Biochemist: What is the target, and where is the site?

Structural biologist: It is an archaeal TATA-box-binding protein, which recognizes promoter DNA. The site covers a face of beta strands, neighboring loops and part of the acidic tail.

Biochemist: The target sequence is: MPRPKPHTKIENVVASVILNQRLDLDEIAATMPNVEFDPEQFPGLVYRLKKPKTATLIFNSGKMVCTGAKSEKEAKRAVHKIVKNIKEAGIEITGKPIIVVQNIVASASLGAELNLELAAMKLENTLYEPEQFPGLIYRMRDPKVVILLFGSGKLVITGAKFEPQIDEAAEKVMERLLELGVMRIPEGEDWETVEEPSKKRQPVKREQEEEEDEEDEDEE

The binder, a nanobody, starts as: QVQLQESGGGLVQAGGSLRLSCAASGTTFRFPIMGWYRQAPGKEREFVATIVLDDIIEYADSVKGRFTISRDNAKNTVYLQMNSLKPEDTAVYYCAVSRSARRPVEYWGQGTQVTVSS

Backbone model:
Amino acid sequence: MPRPKPHTKIENVVASVILNQRLDLDEIAATMPNVEFDPEQFPGLVYRLKKPKTATLIFNSGKMVCTGAKSEKEAKRAVHKIVKNIKEAGIEITGKPIIVVQNIVASASLGAELNLELAAMKLENTLYEPEQFPGLIYRMRDPKVVILLFGSGKLVITGAKFEPQIDEAAEKVMERLLELGVMRIPEGEDWETVEEPSKKRQPVKREQEEEEDEEDEDEE
Amino acid sequence: QVQLQESGGGLVQAGGSLRLSCAASGTTFRFPIMGWYRQAPGKEREFVATIVLDDIIEYADSVKGRFTISRDNAKNTVYLQMNSLKPEDTAVYYCAVSRSARRPVEYWGQGTQVTVSS
Repeated sequence: MPRPKPHTKIENVVASVILNQRLDLDEIAATMPNVEFDPEQFPGLVYRLKKPKTATLIFNSGKMVCTGAKSEKEAKRAVHKIVKNIKEAGIEITGKPIIVVQNIVASASLGAELNLELAAMKLENTLYEPEQFPGLIYRMRDPKVVILLFGSGKLVITGAKFEPQIDEAAEKVMERLLELGVMRIPEGEDWETVEEPSKKRQPVKREQEEEEDEEDEDEE
Repeated sequence: QVQLQESGGGLVQAGGSLRLSCAASGTTFRFPIMGWYRQAPGKEREFVATIVLDDIIEYADSVKGRFTISRDNAKNTVYLQMNSLKPEDTAVYYCAVSRSARRPVEYWGQGTQVTVSS
């Protein structure tokens, strides 16, 4: 039975960083442009990059959190660029950063509307309280992610630690929703006989680097 | 819409303990940056504690050793355990969260009063 694959897009990657070296944040703030550090207000230094467009918190311990990347590779590039820039400013860094992706937030589209009330009755591990939140909250066990389902067929997938889990989760939830009869297949279509393969997104796309705004439904 | 609901404030004798909680609603997404701030009468709001991801924890010097911050990601909730309370800890306590390192505070709670009597 051919059916379209969901379109997925990574919206945000949150990565932790361990440098195994203490950092003098006052020295970094005094030496480098484009950083913010006010320890009376917050103990971390904010380091912003434009390319890749990211923001990274840096603590005295050498631990960091990088947010805003659109791929695992982009998060790693951002961290390495920050370390390089600090070194080029004359600040000693001898350690190699250990970078771990902690959370991937992605959006997806199933290409069909969903009956959320019916889905809430048939799909396990869900919460649907439309007076408080218009989406159906689904907690998938494998991969371990939380998916927000909207009546439009749009999804938000959160909690993934590896990029392939995004496609896996989207495909699994789509298959389950089709099995439960809660998707409205477009009229006049037979996804079993004439269905085209789902479109695939390339792994990394960074066409609009100037924007800093994020959707309220994105997580970091 | 992200909303923050603080609880656990109140009146306590010096030397006592309180545990503050703050649950984030309007999203199931985990906030990488969570923290607590306080504002005493006549003073500016000041930093108390932050927990970034699960293991980057920082405290203001005035509370280090007495206060412990923690989080429960499944409940999207941050906690502040306050031990050995002093009259100087009297303040309105605010939780704060952020999705981005660009701004360490993106959303503020409404605040909960903590009063420590001598």

How should I read the results?

Structural biologist: All structures and outcomes here are computational predictions, and none has been measured. Numbering is sequential along each chain, with no antibody scheme.

Biochemist: What does F29W do in the binder's CDR1 loop?

Structural biologist: The starting design has no reliable pose, so F29's contacts are unknown. The mutant ranks about the same and is equally unsettled. The start remains the running best.

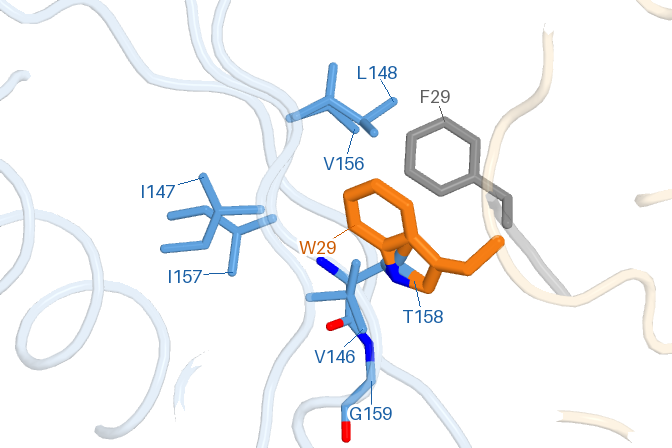
F29W near target L148, V156 and T158, with the old side chain gray, the new one orange and target residues blue. Here and below, any dashes link polar atoms that lie close in one sampled model; the discussion ignores those that don't recur across predictions.

Biochemist: And T27N, in the same loop?

Structural biologist: T27 likewise has no assignable contacts. This mutant ranks better and becomes the running best. The binder now has a credible pose, but N27 makes no lasting contact, so the contacts don't explain the gain.

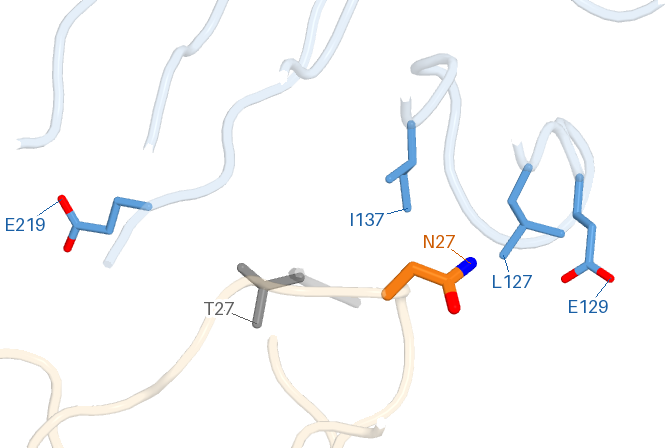
T27N near target L127, E129 and I137.

Biochemist: With T27N kept, what about V52T in CDR2?

Structural biologist: V52 rests against target F59 and V65. Predicted affinity falls sharply, and no dependable pose remains. Threonine has nearly valine's shape, so its hydroxyl probably suits this hydrophobic patch poorly.

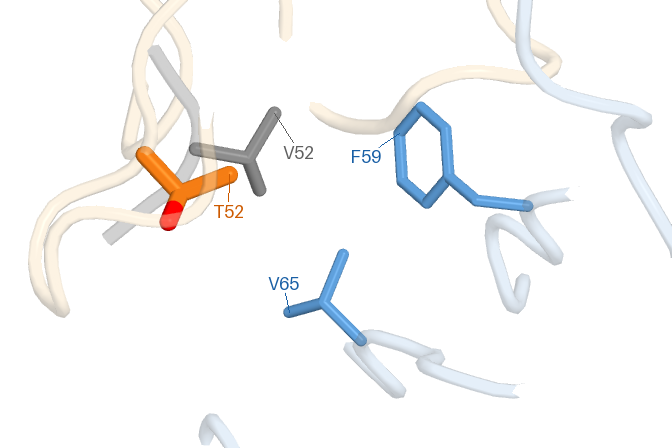
V52T overlaid on the earlier pose, beside target F59 and V65.

Biochemist: What about a larger side chain, V52F?

Structural biologist: Replacing the same valine with phenylalanine ranks far worse. The binder cannot be placed reliably, which suggests that size matters as well as hydrophobicity.

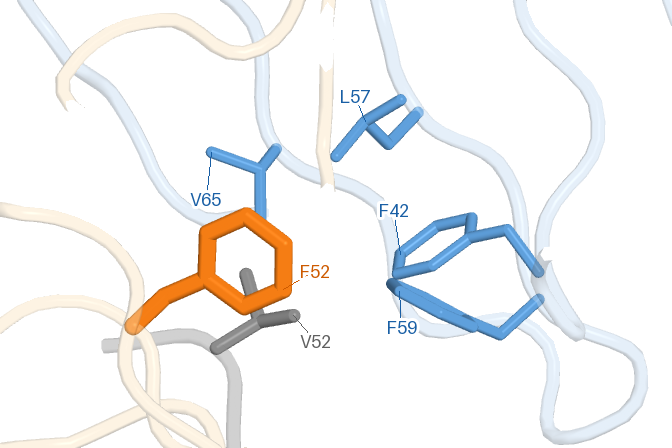
V52F among target F42, L57, F59 and V65.

Biochemist: And a smaller one, V52S?

Structural biologist: That is strongly disfavored by the calculation, again without a settled pose. Target F59 and V65 appear to need a compact, nonpolar partner, so V52 stays.

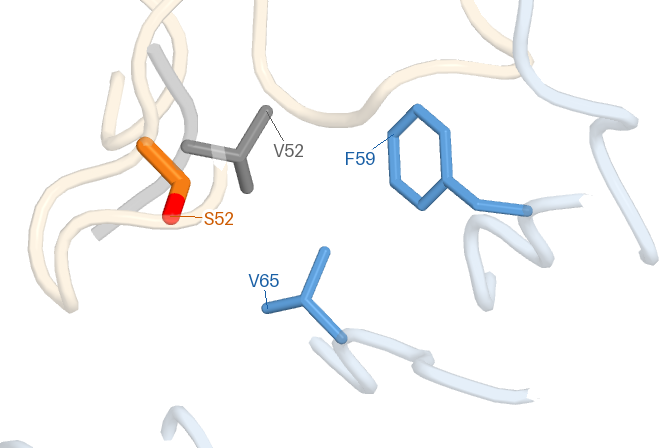
V52S overlaid on the earlier pose, beside target F59 and V65.

Biochemist: How does A101P fare in CDR3?

Structural biologist: A101 nestles against target A55, T56, L57 and T67, and its backbone hydrogen-bonds to T67. The mutant is far inferior by the score and has no clear pose. Proline restricts the backbone and lacks an amide hydrogen, either of which could disrupt that fit.

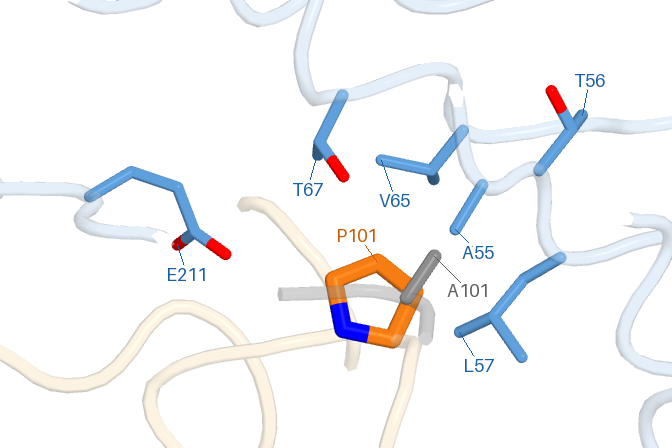
A101P near target A55, T56, L57 and T67.

Biochemist: What happens with T28K in CDR1?

Structural biologist: T28 has no consistent target partner at this stage. The mutant ranks worse. The binder adopts a different pose, with K28 against target F42 and V46, hydrophobic neighbors that may suit its charge poorly.

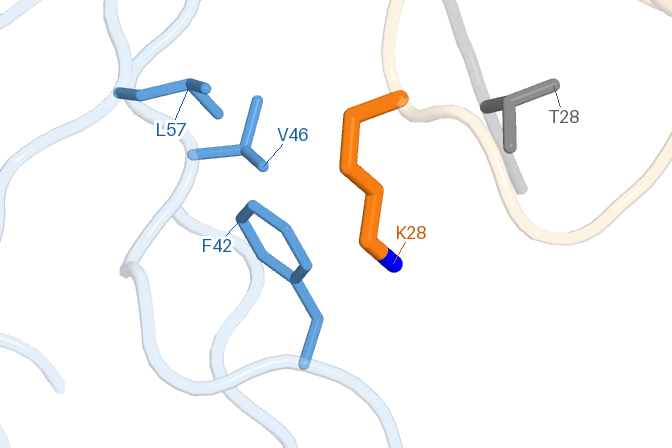
T28K near target F42 and V46, with the old binder overlaid on the new pose.

Biochemist: And R99F in CDR3?

Structural biologist: R99 forms a salt bridge with E219 in the target's tail. Predicted affinity falls steeply, and the pose becomes uncertain. Phenylalanine cannot pair with a negative charge, which is the likely cost.

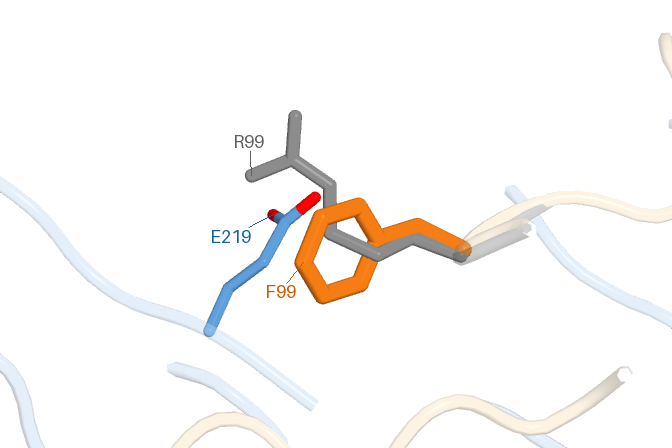
R99F overlaid on the earlier pose, beside target E219.

Biochemist: What about R102M, further along that loop?

Structural biologist: R102 lies against target R48 and A55, with a backbone hydrogen bond to R48 despite their like charges. The mutant ranks far worse and lacks a trustworthy pose. Arginine's packing, or its attraction to the acidic target, may outweigh the local repulsion.

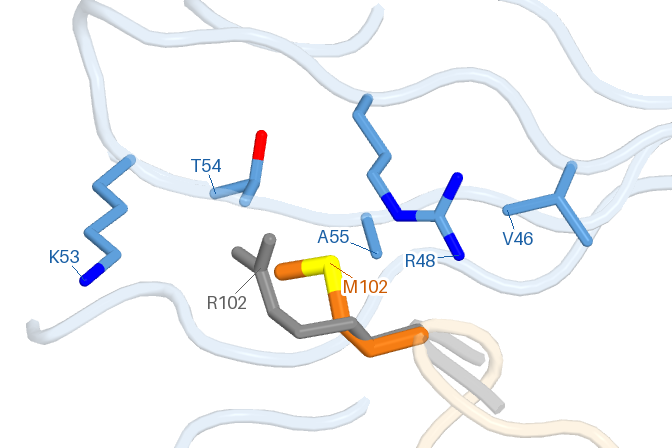
R102M overlaid on the earlier pose, near target R48 and A55.

Biochemist: What does G26P do in CDR1?

Structural biologist: G26 only grazes target Q132 and F133. The substitution is heavily disfavored by the calculation, leaving no convincing pose. So little contact hardly explains that; perhaps the loop needs a backbone shape that proline forbids.

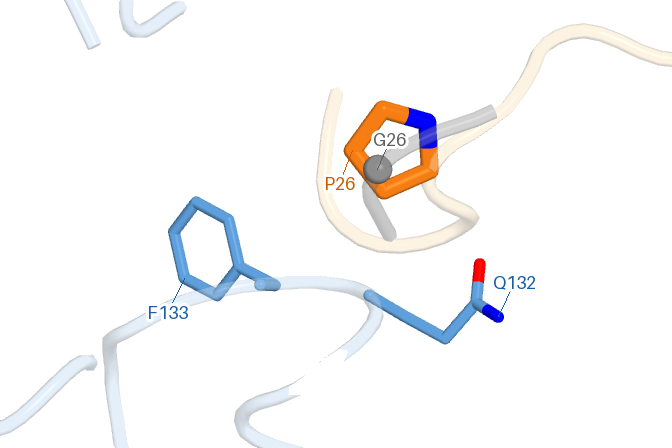
G26P beside target Q132 and F133.

Biochemist: And F29P?

Structural biologist: In the running best, F29 sits on target V146, L148, V156 and T158. The mutant is inferior by the score. The pose shifts and P29 merely brushes L148 and T158, probably because it is too short to cover this largely hydrophobic patch.

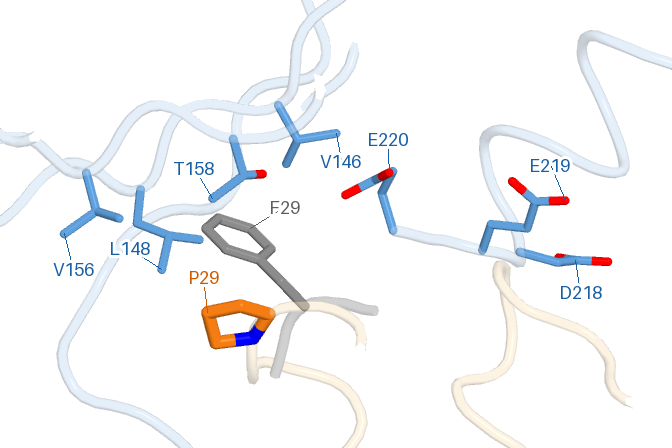
F29P near target V146, L148, V156 and T158.

Biochemist: Back in CDR3, how about A101W?

Structural biologist: This replaces the alanine tucked against target A55, T56, L57 and T67. It ranks far worse, with no reliable placement. Taken with proline, that suggests a need for both a small side chain and an ordinary backbone.

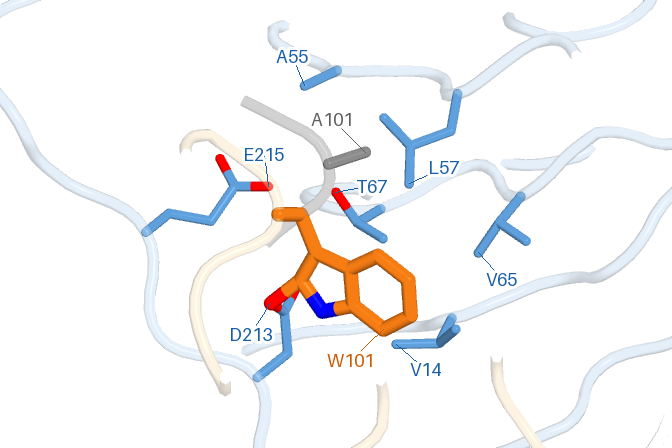
A101W among target A55, L57, V65 and T67.

Biochemist: What about T28R?

Structural biologist: T28 has no stable contact to lose. Predicted affinity falls greatly, and the pose is unresolved. As with lysine, a long, positive side chain here may disturb how CDR1 settles.

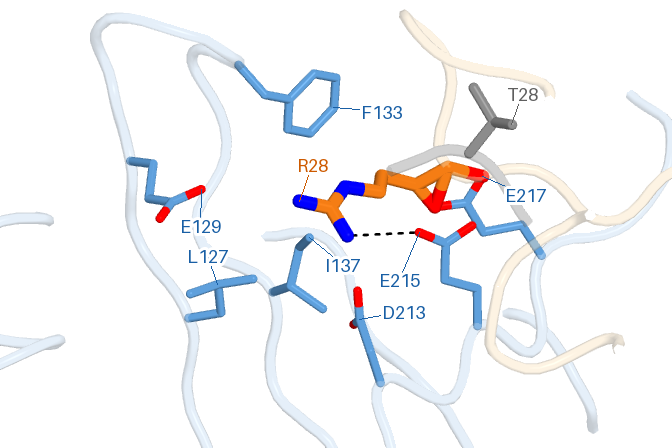
T28R near target L127, E129, F133 and I137.

Biochemist: And R30K, also in CDR1?

Structural biologist: R30 touches target E220 and forms a salt bridge with it, but lies near the target's positive K161. The mutant is favored by the calculation, making T27N+R30K the running best. The pose shifts, and K30 has no persistent contact. Relief of repulsion may contribute, though the contacts leave the cause open.

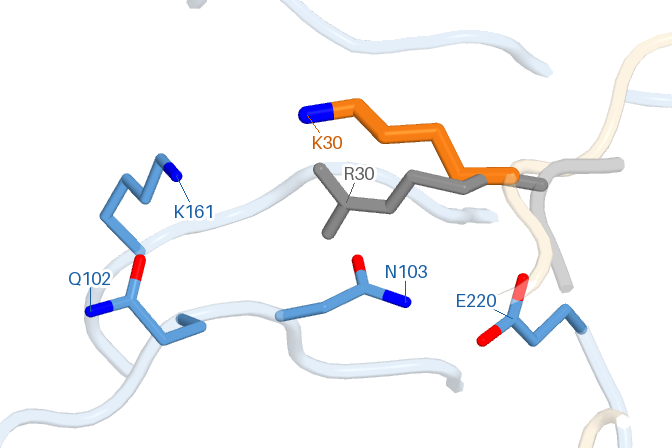
R30K near target K161 and E220.

Biochemist: On that background, what does D55N do in CDR2?

Structural biologist: D55 makes a backbone hydrogen bond to target K63. The mutant ranks worse. N55 keeps that bond, but the pose moves and binder L53 loses contact with target Q102. A negative charge beside K63 probably helps position the loop.

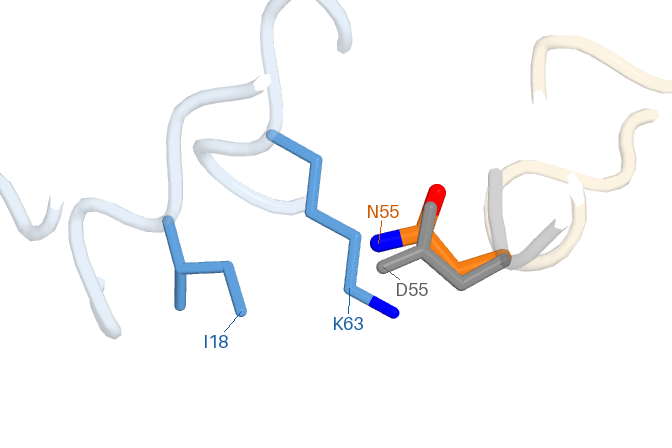
D55N beside target I18 and K63.

Biochemist: How about S100R in CDR3?

Structural biologist: S100 makes only glancing contact with target T67 and D218. Predicted affinity rises sharply, and the substitution joins the running best. R100 lies against target E217 and forms a salt bridge with it. As the pose shifts, binder I33 meets target F42, binder T50 meets target P43, and the binder's framework Y37 hydrogen-bonds to the backbone of target Q41. The gain plausibly reflects both the charge pair and these added contacts.

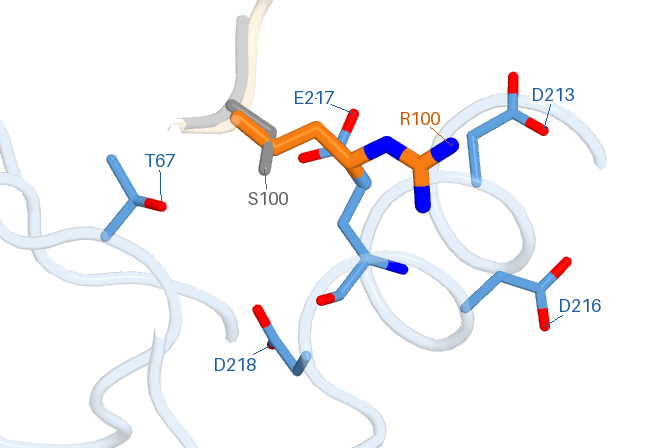
S100R near target T67, E217 and D218.

Biochemist: What does F29W do in this setting?

Structural biologist: F29 now covers target V105, L148, V156 and T158. This time the mutant is inferior by the score. W29 retains only V105 and T158, and binder T28 loses a contact it has acquired with L148. The larger ring seems to fit less well, a cost the unsettled starting design may have masked.

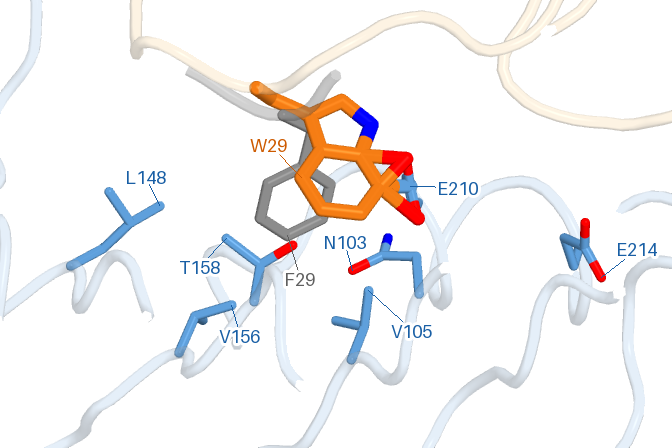
F29W near target V105, L148, V156 and T158.

Biochemist: And R100D?

Structural biologist: R100 holds the salt bridge to target E217. Reversing its charge is strongly disfavored by the calculation. D100 scarcely reaches target A55 and T67, and the pose shifts. Binder L53 gains contact with target V14, but binder T50 and V52 part from target P43 and F59 respectively, and binder D55 loses its salt bridge to target K63. Repulsion from the acidic tail would fit the order here: arginine ranks far above both serine and aspartate.

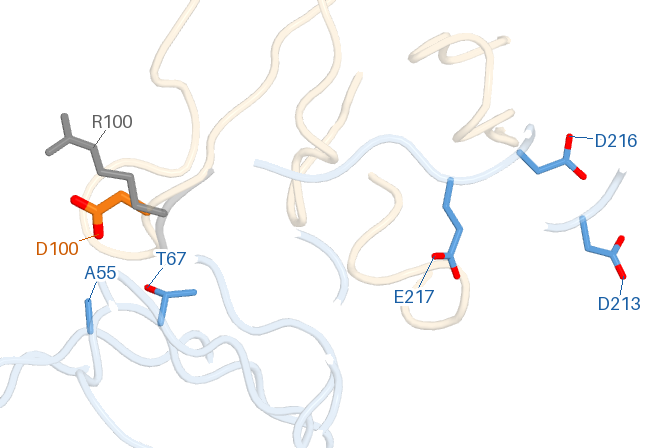
R100D near target A55, T67 and E217.

Biochemist: Which design comes out best overall?

Structural biologist: T27N+R30K+S100R ranks far better than the start and has a confidently predicted interface. Its sequence is: QVQLQESGGGLVQAGGSLRLSCAASGNTFKFPIMGWYRQAPGKEREFVATIVLDDIIEYADSVKGRFTISRDNAKNTVYLQMNSLKPEDTAVYYCAVSRRARRPVEYWGQGTQVTVSS

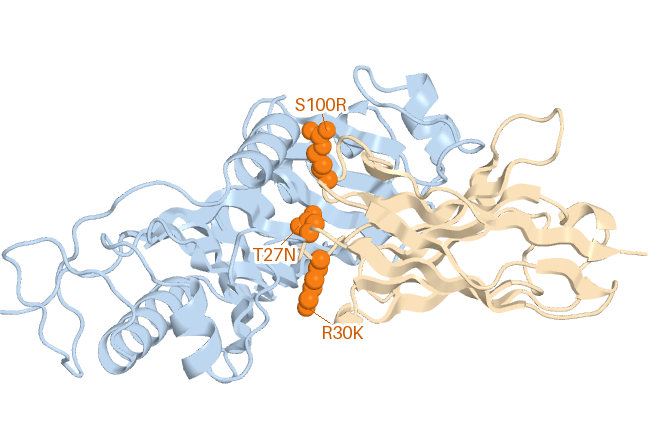
The whole complex, with the target pale blue, the binder pale orange and the T27N+R30K+S100R side chains as orange spheres.

Biochemist: So what does this target want from a binder?

Structural biologist: The predictions favor nonpolar side chains of closely matched size on the target's strands: binder F29 over L148 and V156, V52 against F59 and V65, and little A101 beside L57, its backbone bonded to T67. Binder I33, Y37, F47, T50 and P104 engage the target's Q41 to P43 loop, though no mutant tests them.

Around that core, they favor arginine at binder positions 99 and 100 for the acidic tail, although only R100 keeps a salt bridge in the final model. They also prefer binder D55 beside target K63 and binder R102 against target R48. Binder N27 and K30 are favored without steady contacts of their own.

They argue against polar or bulky replacements for V52, tryptophan at 29 or 101, proline at 26, 29 or 101, and long positive side chains at 28. Removing the charge at 55, 99 or 102 is also disfavored, as is reversing it at 100.